The target was the VCBS repeat protein from Rhizobiaceae.

Target sequence: MFSRTVLSSFVLSFALLSPAPLNAAEIVDDAIAQEKAEVAQTCKVATYGEHFADIVDFNNDGLDDVIVNRGAVNCDGVDGKLCGNVGCPHNFYVGVAEGGYVFIANADLYGYELKKRYGNLTFEMKANAASCGRDDDDYCIITSRVRGLRFDTISKR

Starting minibinder sequence: MYEELADELSELAKALNRAVENDDKEGIRKAIREIREFRKKHPEVAQAFRIVFRQKMREDGIELGDIGSYANQGEAFLDRVKEELLEKLEA

Modelled complex:
Amino acid sequence: MFSRTVLSSFVLSFALLSPAPLNAAEIVDDAIAQEKAEVAQTCKVATYGEHFADIVDFNNDGLDDVIVNRGAVNCDGVDGKLCGNVGCPHNFYVGVAEGGYVFIANADLYGYELKKRYGNLTFEMKANAASCGRDDDDYCIITSRVRGLRFDTISKR
Amino acid sequence: MYEELADELSELAKALNRAVENDDKEGIRKAIREIREFRKKHPEVAQAFRIVFRQKMREDGIELGDIGSYANQGEAFLDRVKEELLEKLEA
């Protein structure tokens, strides 16, 4: 009883907090299996599209990394049910030499592309205009690079 | 008791965070190793931490809308995660 009251208050404090480093203790053995297990807690019946997971070495360290797009989930018969008004949840995992994957970032995106620049992969991501401080109908285009376990923003426009 | 375990895991998460911020490769490897050992010893606590961590991210609106350089406020967020973790484990 008391725990429900505290949890409810904490949920209602869903404030606009500054983003925090997301390199915390979240290390998993299999990023895709973990993401499916978490989706299954929300969806009674979930099926996963071919673009649910993208396996790529995006920090150029020779180990495969994983991008999970929860927008590619059919949840209880509804495609894209896990998406919101500002895009679909994406989770980013870096494979590490010690084994497993470190969760490094979460974002709501309309889409992303990986582009090769000077021998390194760079993300070009489409986010809601609010991420660029705008309230228009245009995307916020965010260019970022991952160095080790850090997402570094190069530009927002 | 659960408080000691939650404190230990929270401090390991902070150590990883600090090592990443400082480009301390040896510190990163050490923190990853220690977290993996903690998971082996206390799998239920580690699993609960992961669930709460992700739920707090969604509730606090921590999204890649501000992609790239996250503010160095991970410790305050981790303290909030720890607090809710303790409530979950002691319920």
């Amino acid at each position: 009883m008391f725990s429900r009251t505290v949890l409810s208050s904490f949920v209602l404090s869903f404030a606009l907090l500054s983003p925090a480093p997301l390199n915390a203790a979240e290390i998993v053995d299999d990023a895709i299996a973990q993401e499916k297990a978490e989706v299954a807690q929300t969806c009674k019946v979930a099926t996963y599209g071919e673009h649910f997971a993208d396996i790529v070495d995006f920090n150029n360290d020779g180990l495969d990394d994983v991008i999970v797009n929860r927008g590619a989930v059919n949840c209880d018969g509804v495609d894209g049910k896990l998406c919101g008004n500002v895009g679909c949840p994406h989770n980013f995992y870096v494979g590490v030499a010690e084994g497993g994957y470190v969760f490094i970032a979460n974002a709501d995106l309309y889409g992303y592309e990986l582009k090769k620049r000077y021998g390194n992969l760079t993300f070009e991501m489409k986010a809601n205009a609010a991420s660029c401080g705008r309230d228009d109908d245009d995307y916020c285009i965010i260019t970022s690079r991952v160095r080790g376990l850090r997402f570094d923003t190069i530009s927002k426009r | 008791m659960y408080e000691e375990l939650a404190d230990e895991l929270s401090e390991l998460a902070k150590a990883l965070n600090r090592a990443v911020e400082n480009d301390d490769k040896e510190g990163i490897r050490k923190a990853i190793r220690e977290i993996r050992e903690f998971r082996k010893k206390h799998p239920e606590v580690a699993q609960a931490f992961r669930i709460v961590f992700r739920q707090k991210m969604r509730e606090d609106g921590i999204e890649l809308g501000d992609i790239g350089s996250y503010a160095n406020q991970g410790e305050a967020f981790l303290d909030r995660v720890k607090e809710e973790l303790l409530e979950k484990l002691e319920a």

All structures and binding effects described here, however plausible, were computed rather than measured.

The edits R39N+G65K rendered the binder far stickier toward the target in the prediction. In the second helix, R39 had lain against target I27, hydrogen-bonded to its backbone and formed a salt bridge with target D29, whereas N39 only grazed target A25 and I27. In the loop after the third helix, K65 rested on target S131, replacing a backbone hydrogen bond from glycine. Binder N17 also gained a hydrogen bond to the backbone of target N23. These contacts did not readily explain the gain, and neither edit could be credited alone. The design became the parent sequence, the best so far and the basis for further edits.

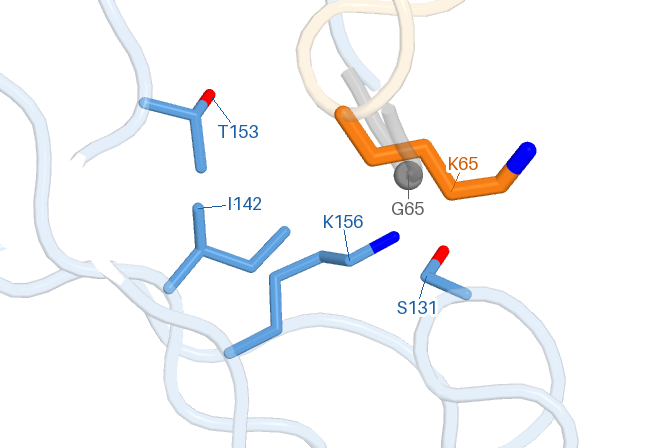
G65K near target S131, I142, T153 and K156 (blue), with the old side chain (gray) overlaid on the pose of the new one (orange). The close-ups each come from a single predicted structure, whose polar contacts are dashed; the description keeps to bonds found in a majority of the models.

Given R54P+I67V, the design was expected to fall short of the parent sequence in binding. R54, in the third helix, had formed salt bridges with target E26, E35 and E38 and a hydrogen bond with target Y93. Proline kept only a marginal contact with E26, while V67 in the loop settled on target A105 and the binder shifted. Losing a positive charge beside an acidic patch, and placing proline in a helix, were plausible causes, although neither edit was tested alone.

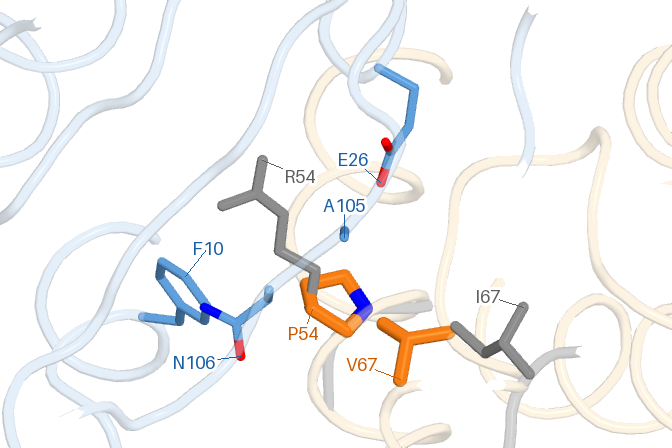
R54P+I67V with target E26, A105 and N106, the old binder overlaid on the new pose.

It was the R36L design that was assessed next, and its predicted binding was far stronger than that of the parent sequence. In the second helix, R36 had paired with target D29 and hydrogen-bonded to the backbone of target G99. Leucine instead nestled among target I27, D29, E98 and G100. The binder repositioned, bringing its L16 onto target L22 and A24 and its V20 onto target L22. Despite the nearby acids, this site appeared to reward compact nonpolar packing over charge pairing. R36L joined R39N and G65K in the parent sequence.

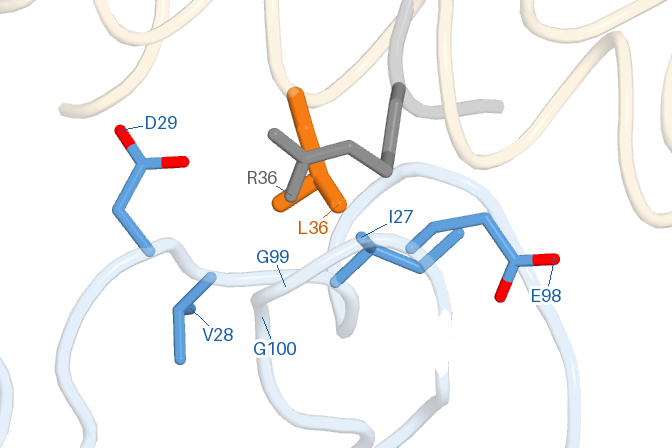
R36L among target I27, D29, E98, G99 and G100.

The modelled affinity of the I67L design, set against the parent sequence, came out far behind. Loop residue I67 had only brushed target I104, whereas leucine lay against target P21. In the altered pose, binder L16 left target L22 and binder L36 left target D29, suggesting that a small change in the loop could disturb packing along the helices.

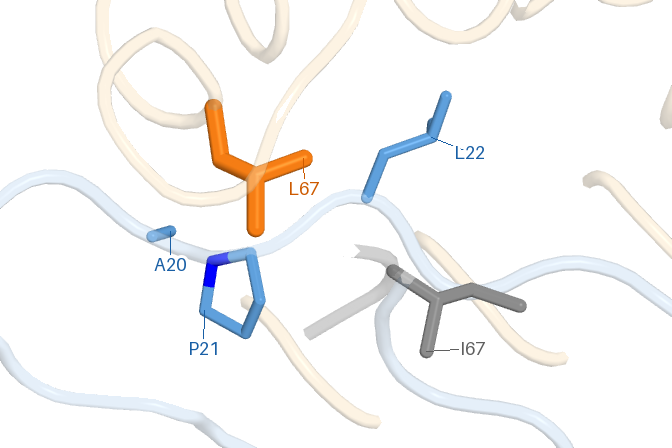
I67L beside target A20, P21 and L22, the old binder overlaid on the new pose.

R29K+M57H was predicted to make the binder far less sticky. R29, in the second helix, had rested on target E98, while M57, in the third, had no consistent partner. The edited binder could not be placed reliably on the target, so no new contacts were available to explain the loss.

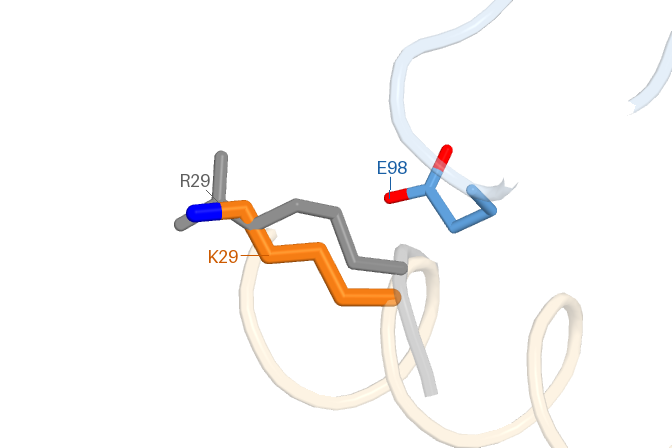
R29K beside target E98, with the variant superimposed on the parent pose.

With L36P, the design was expected to bind far more weakly than the parent sequence. Proline retained the contact with target I27 but gave up target D29, E98 and G100, and binder L16 and V20 came away from target L22. Its short ring probably filled the site poorly, and its lack of a backbone amide hydrogen may have strained the second helix.

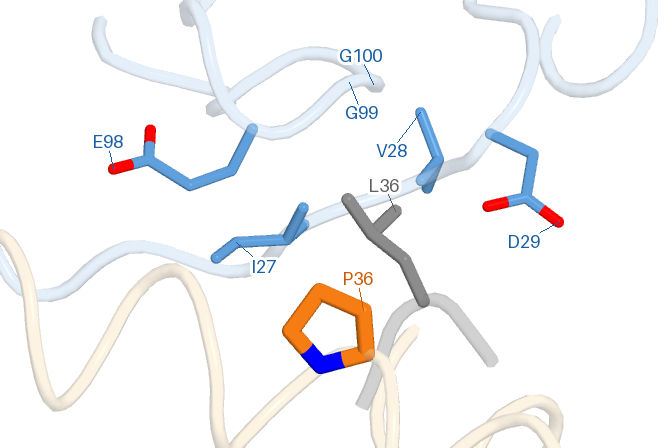
L36P with target I27, D29, E98 and G100.

For the G68F design, computed binding was far weaker than that of the parent sequence. This loop glycine had lightly touched target P19 and P21, but phenylalanine found no stable partner and the binder moved. Glycine permits backbone conformations that other residues resist, and the loop may have needed that freedom.

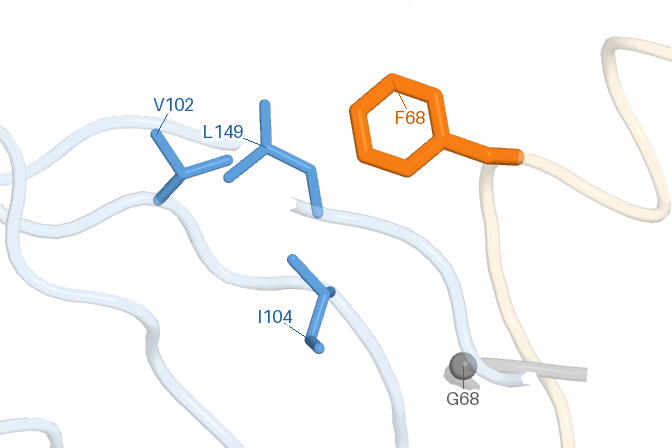
G68F with target V102, I104 and L149, the old binder overlaid on the new pose.

The predicted affinity of the L36Q design came out far below that of the parent sequence. Glutamine still met target I27 and added a hydrogen bond to the backbone of target G99, but it lost leucine's other contacts, and binder L16 and V20 again left target L22. As with arginine, a polar bond seemed a poor substitute for nonpolar fit.

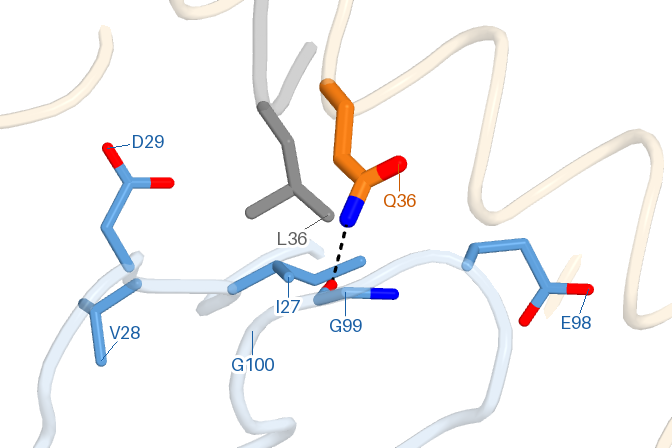
L36Q with target I27, D29, E98 and G99.

L36K+Q47E left the modelled binder much less sticky. K36 lay against target I27 and E98 and hydrogen-bonded to the backbones of target E98 and G99, while the first helix slipped off target L22. In the third helix, Q47 had bonded to target Q34, whereas E47 merely skimmed target Q41. The result fitted a nonpolar preference at binder position 36, though adding a negative charge near an acidic surface may also have contributed.

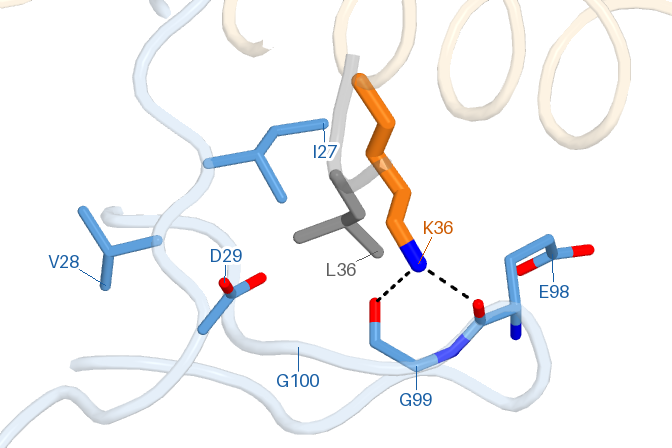
L36K with target I27, E98, G99 and G100.

Given K40Y, binding was expected to fall far short of that of the parent sequence. K40, in the second helix, had leaned on target D29. Tyrosine made no lasting contact, and binder L36 also lost D29 as the pose changed. A flexible, positive side chain presumably suited this acidic neighbour better than an aromatic ring.

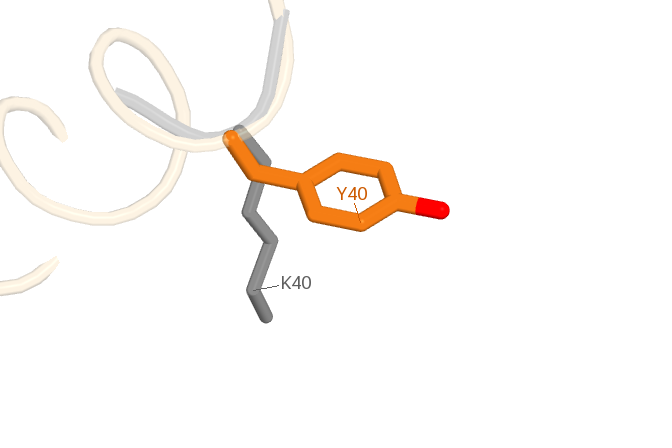
K40Y with the old binder overlaid on the new pose and no target residue near enough to draw.

When the G68V design was assessed, its predicted binding was far weaker than that of the parent sequence. Glycine's faint contacts with target P19 and P21 gave way to a faint one with target F151, and the shifted binder lost the bond between its Q47 and target Q34. Together with G68F, this suggested that the loop needed glycine's small size or flexibility.

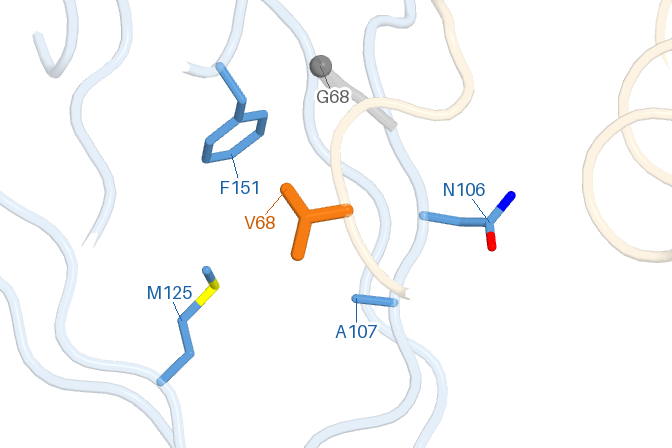
G68V with target N106, A107, M125 and F151, the old binder overlaid on the new pose.

Set against the parent sequence, R50L+A71T came out far behind in computed affinity. From the third helix, R50 had formed salt bridges with target E26 and E38 and hydrogen bonds with target Y93 and the A25 backbone, while binder loop residue A71 had touched target P19. No dependable pose emerged for this design. A leucine side chain cannot supply those polar bonds, a likely cost, but the threonine's share remained unknown.

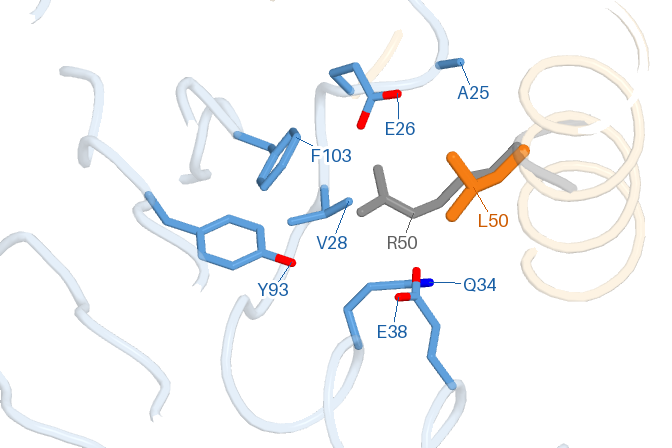
R50L with target A25, E26, E38 and Y93, the variant superimposed on the parent pose.

L36I+I67Y rendered the binder far less sticky in the prediction. I36 preserved leucine's contacts with target I27, E98 and G100 but missed D29, and Y67 lay on target F151 instead of grazing target I104. Isoleucine's branching near the backbone may have fitted less well, but the loop edit could equally have been responsible, given the effect of I67L.

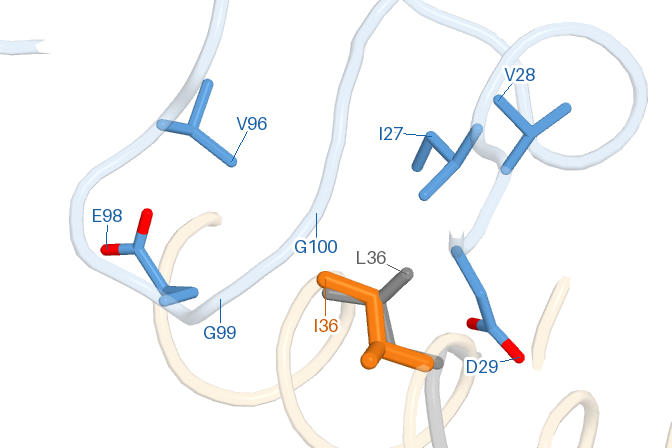
L36I with target I27, D29, E98 and G100.

With I32M, the design was expected to trail the parent sequence in binding by a wide margin. I32, in the second helix, had sat among target L22, I27 and E98. Methionine kept I27 and reached target V96 but lost L22 and E98. Both side chains are hydrophobic, so isoleucine's branched, less flexible shape probably mattered.

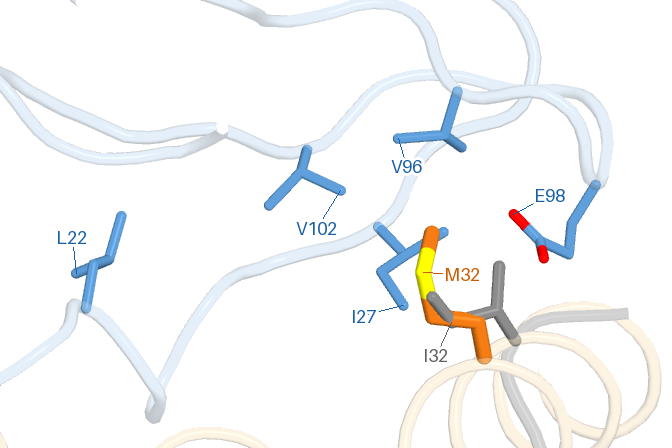
I32M among target L22, I27, V96 and E98.

In the case of K40Y+F53S, modelled binding was far weaker than that of the parent sequence. Y40 again lost target D29. In the third helix, F53 had covered target N23 and A25, whereas serine offered only a hydrogen bond to N23. Removing the ring may have hurt, but K40Y alone had already caused a large predicted loss.

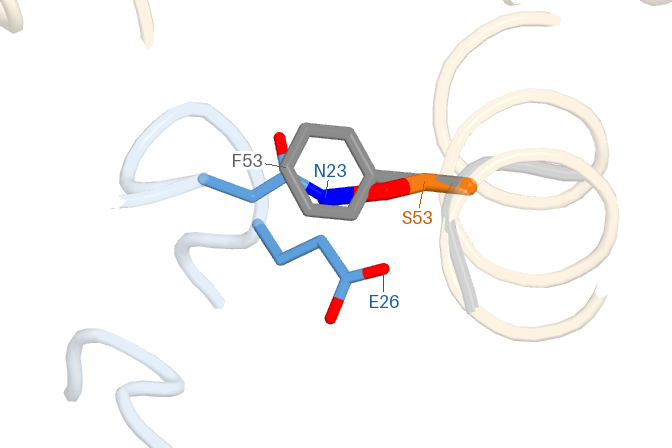
F53S beside target N23 and E26, the old binder overlaid on the new pose.

The predicted affinity of the L16W design lagged far behind that of the parent sequence. In the first helix, tryptophan retained leucine's contacts with target L22, N23 and A24 and added target I27 and V102. The binder shifted, however, separating its Q47 from target Q34 and its F49 from target A24. The bulky ring seemed to gain local contact at the expense of the overall fit.

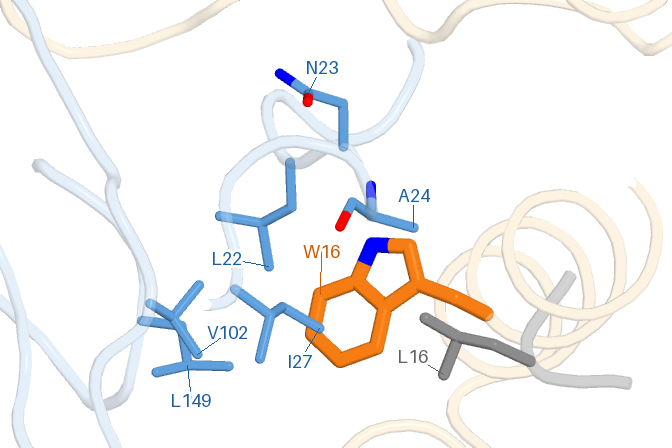
L16W with target L22, N23, A24, I27 and V102.

I28R+R50V was computed to make the binder far less sticky. In the second helix, I28R exchanged a glancing contact with target L22 for one with target L149. V50 touched target E26 and Q34 but lacked all of arginine's salt bridges and hydrogen bonds, and the pose changed. This again pointed to a need for R50, although neither of its replacements was tested alone.

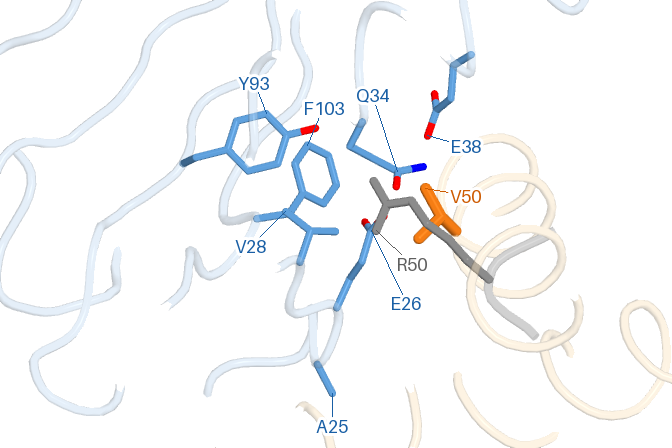
R50V with target A25, E26, Q34, E38 and Y93.

The best design overall carried R36L+R39N+G65K and was predicted to bind far more strongly than the starting sequence, through a confidently modelled interface.

Final sequence: MYEELADELSELAKALNRAVENDDKEGIRKAIREILEFNKKHPEVAQAFRIVFRQKMREDGIELKDIGSYANQGEAFLDRVKEELLEKLEA

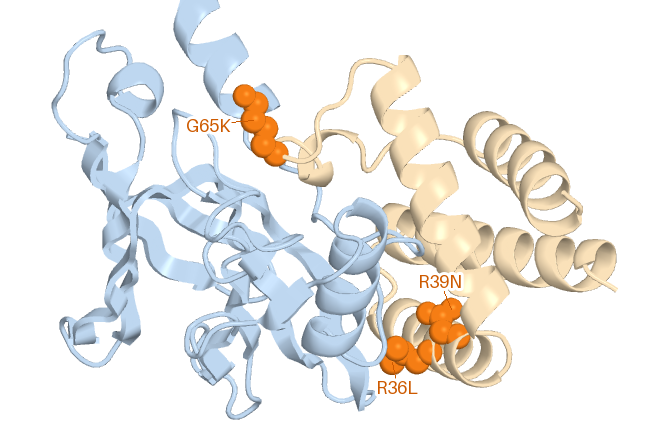
The final complex, with the target in pale blue, the binder in pale orange and the R36L, R39N and G65K side chains as orange spheres.

The predictions favored a binder that fitted nonpolar side chains closely against target residues L22 to D29 and E98 to G100. On the binder, L16, V20, I32, I35 and L36 supplied the aliphatic surface, and the rings of F49 and F53 covered target N23 to A25. Shape mattered as well as hydrophobicity, with leucine preferred at binder positions 16 and 36 and isoleucine at 32. Positive charge appeared most useful at binder R50 and R54, opposite target E26 and E38, supported by binder K40 beside target D29 and binder Q47 bonded to target Q34. Binder N39, which in the final pose hydrogen-bonded to the backbone of target I27, was favored jointly with K65. The predictions argued against proline in the contacting helices, polar or charged residues at binder position 36, aromatic bulk at 16 or 40, and replacement of the binder's I67 or G68, even though these loop residues scarcely met the target.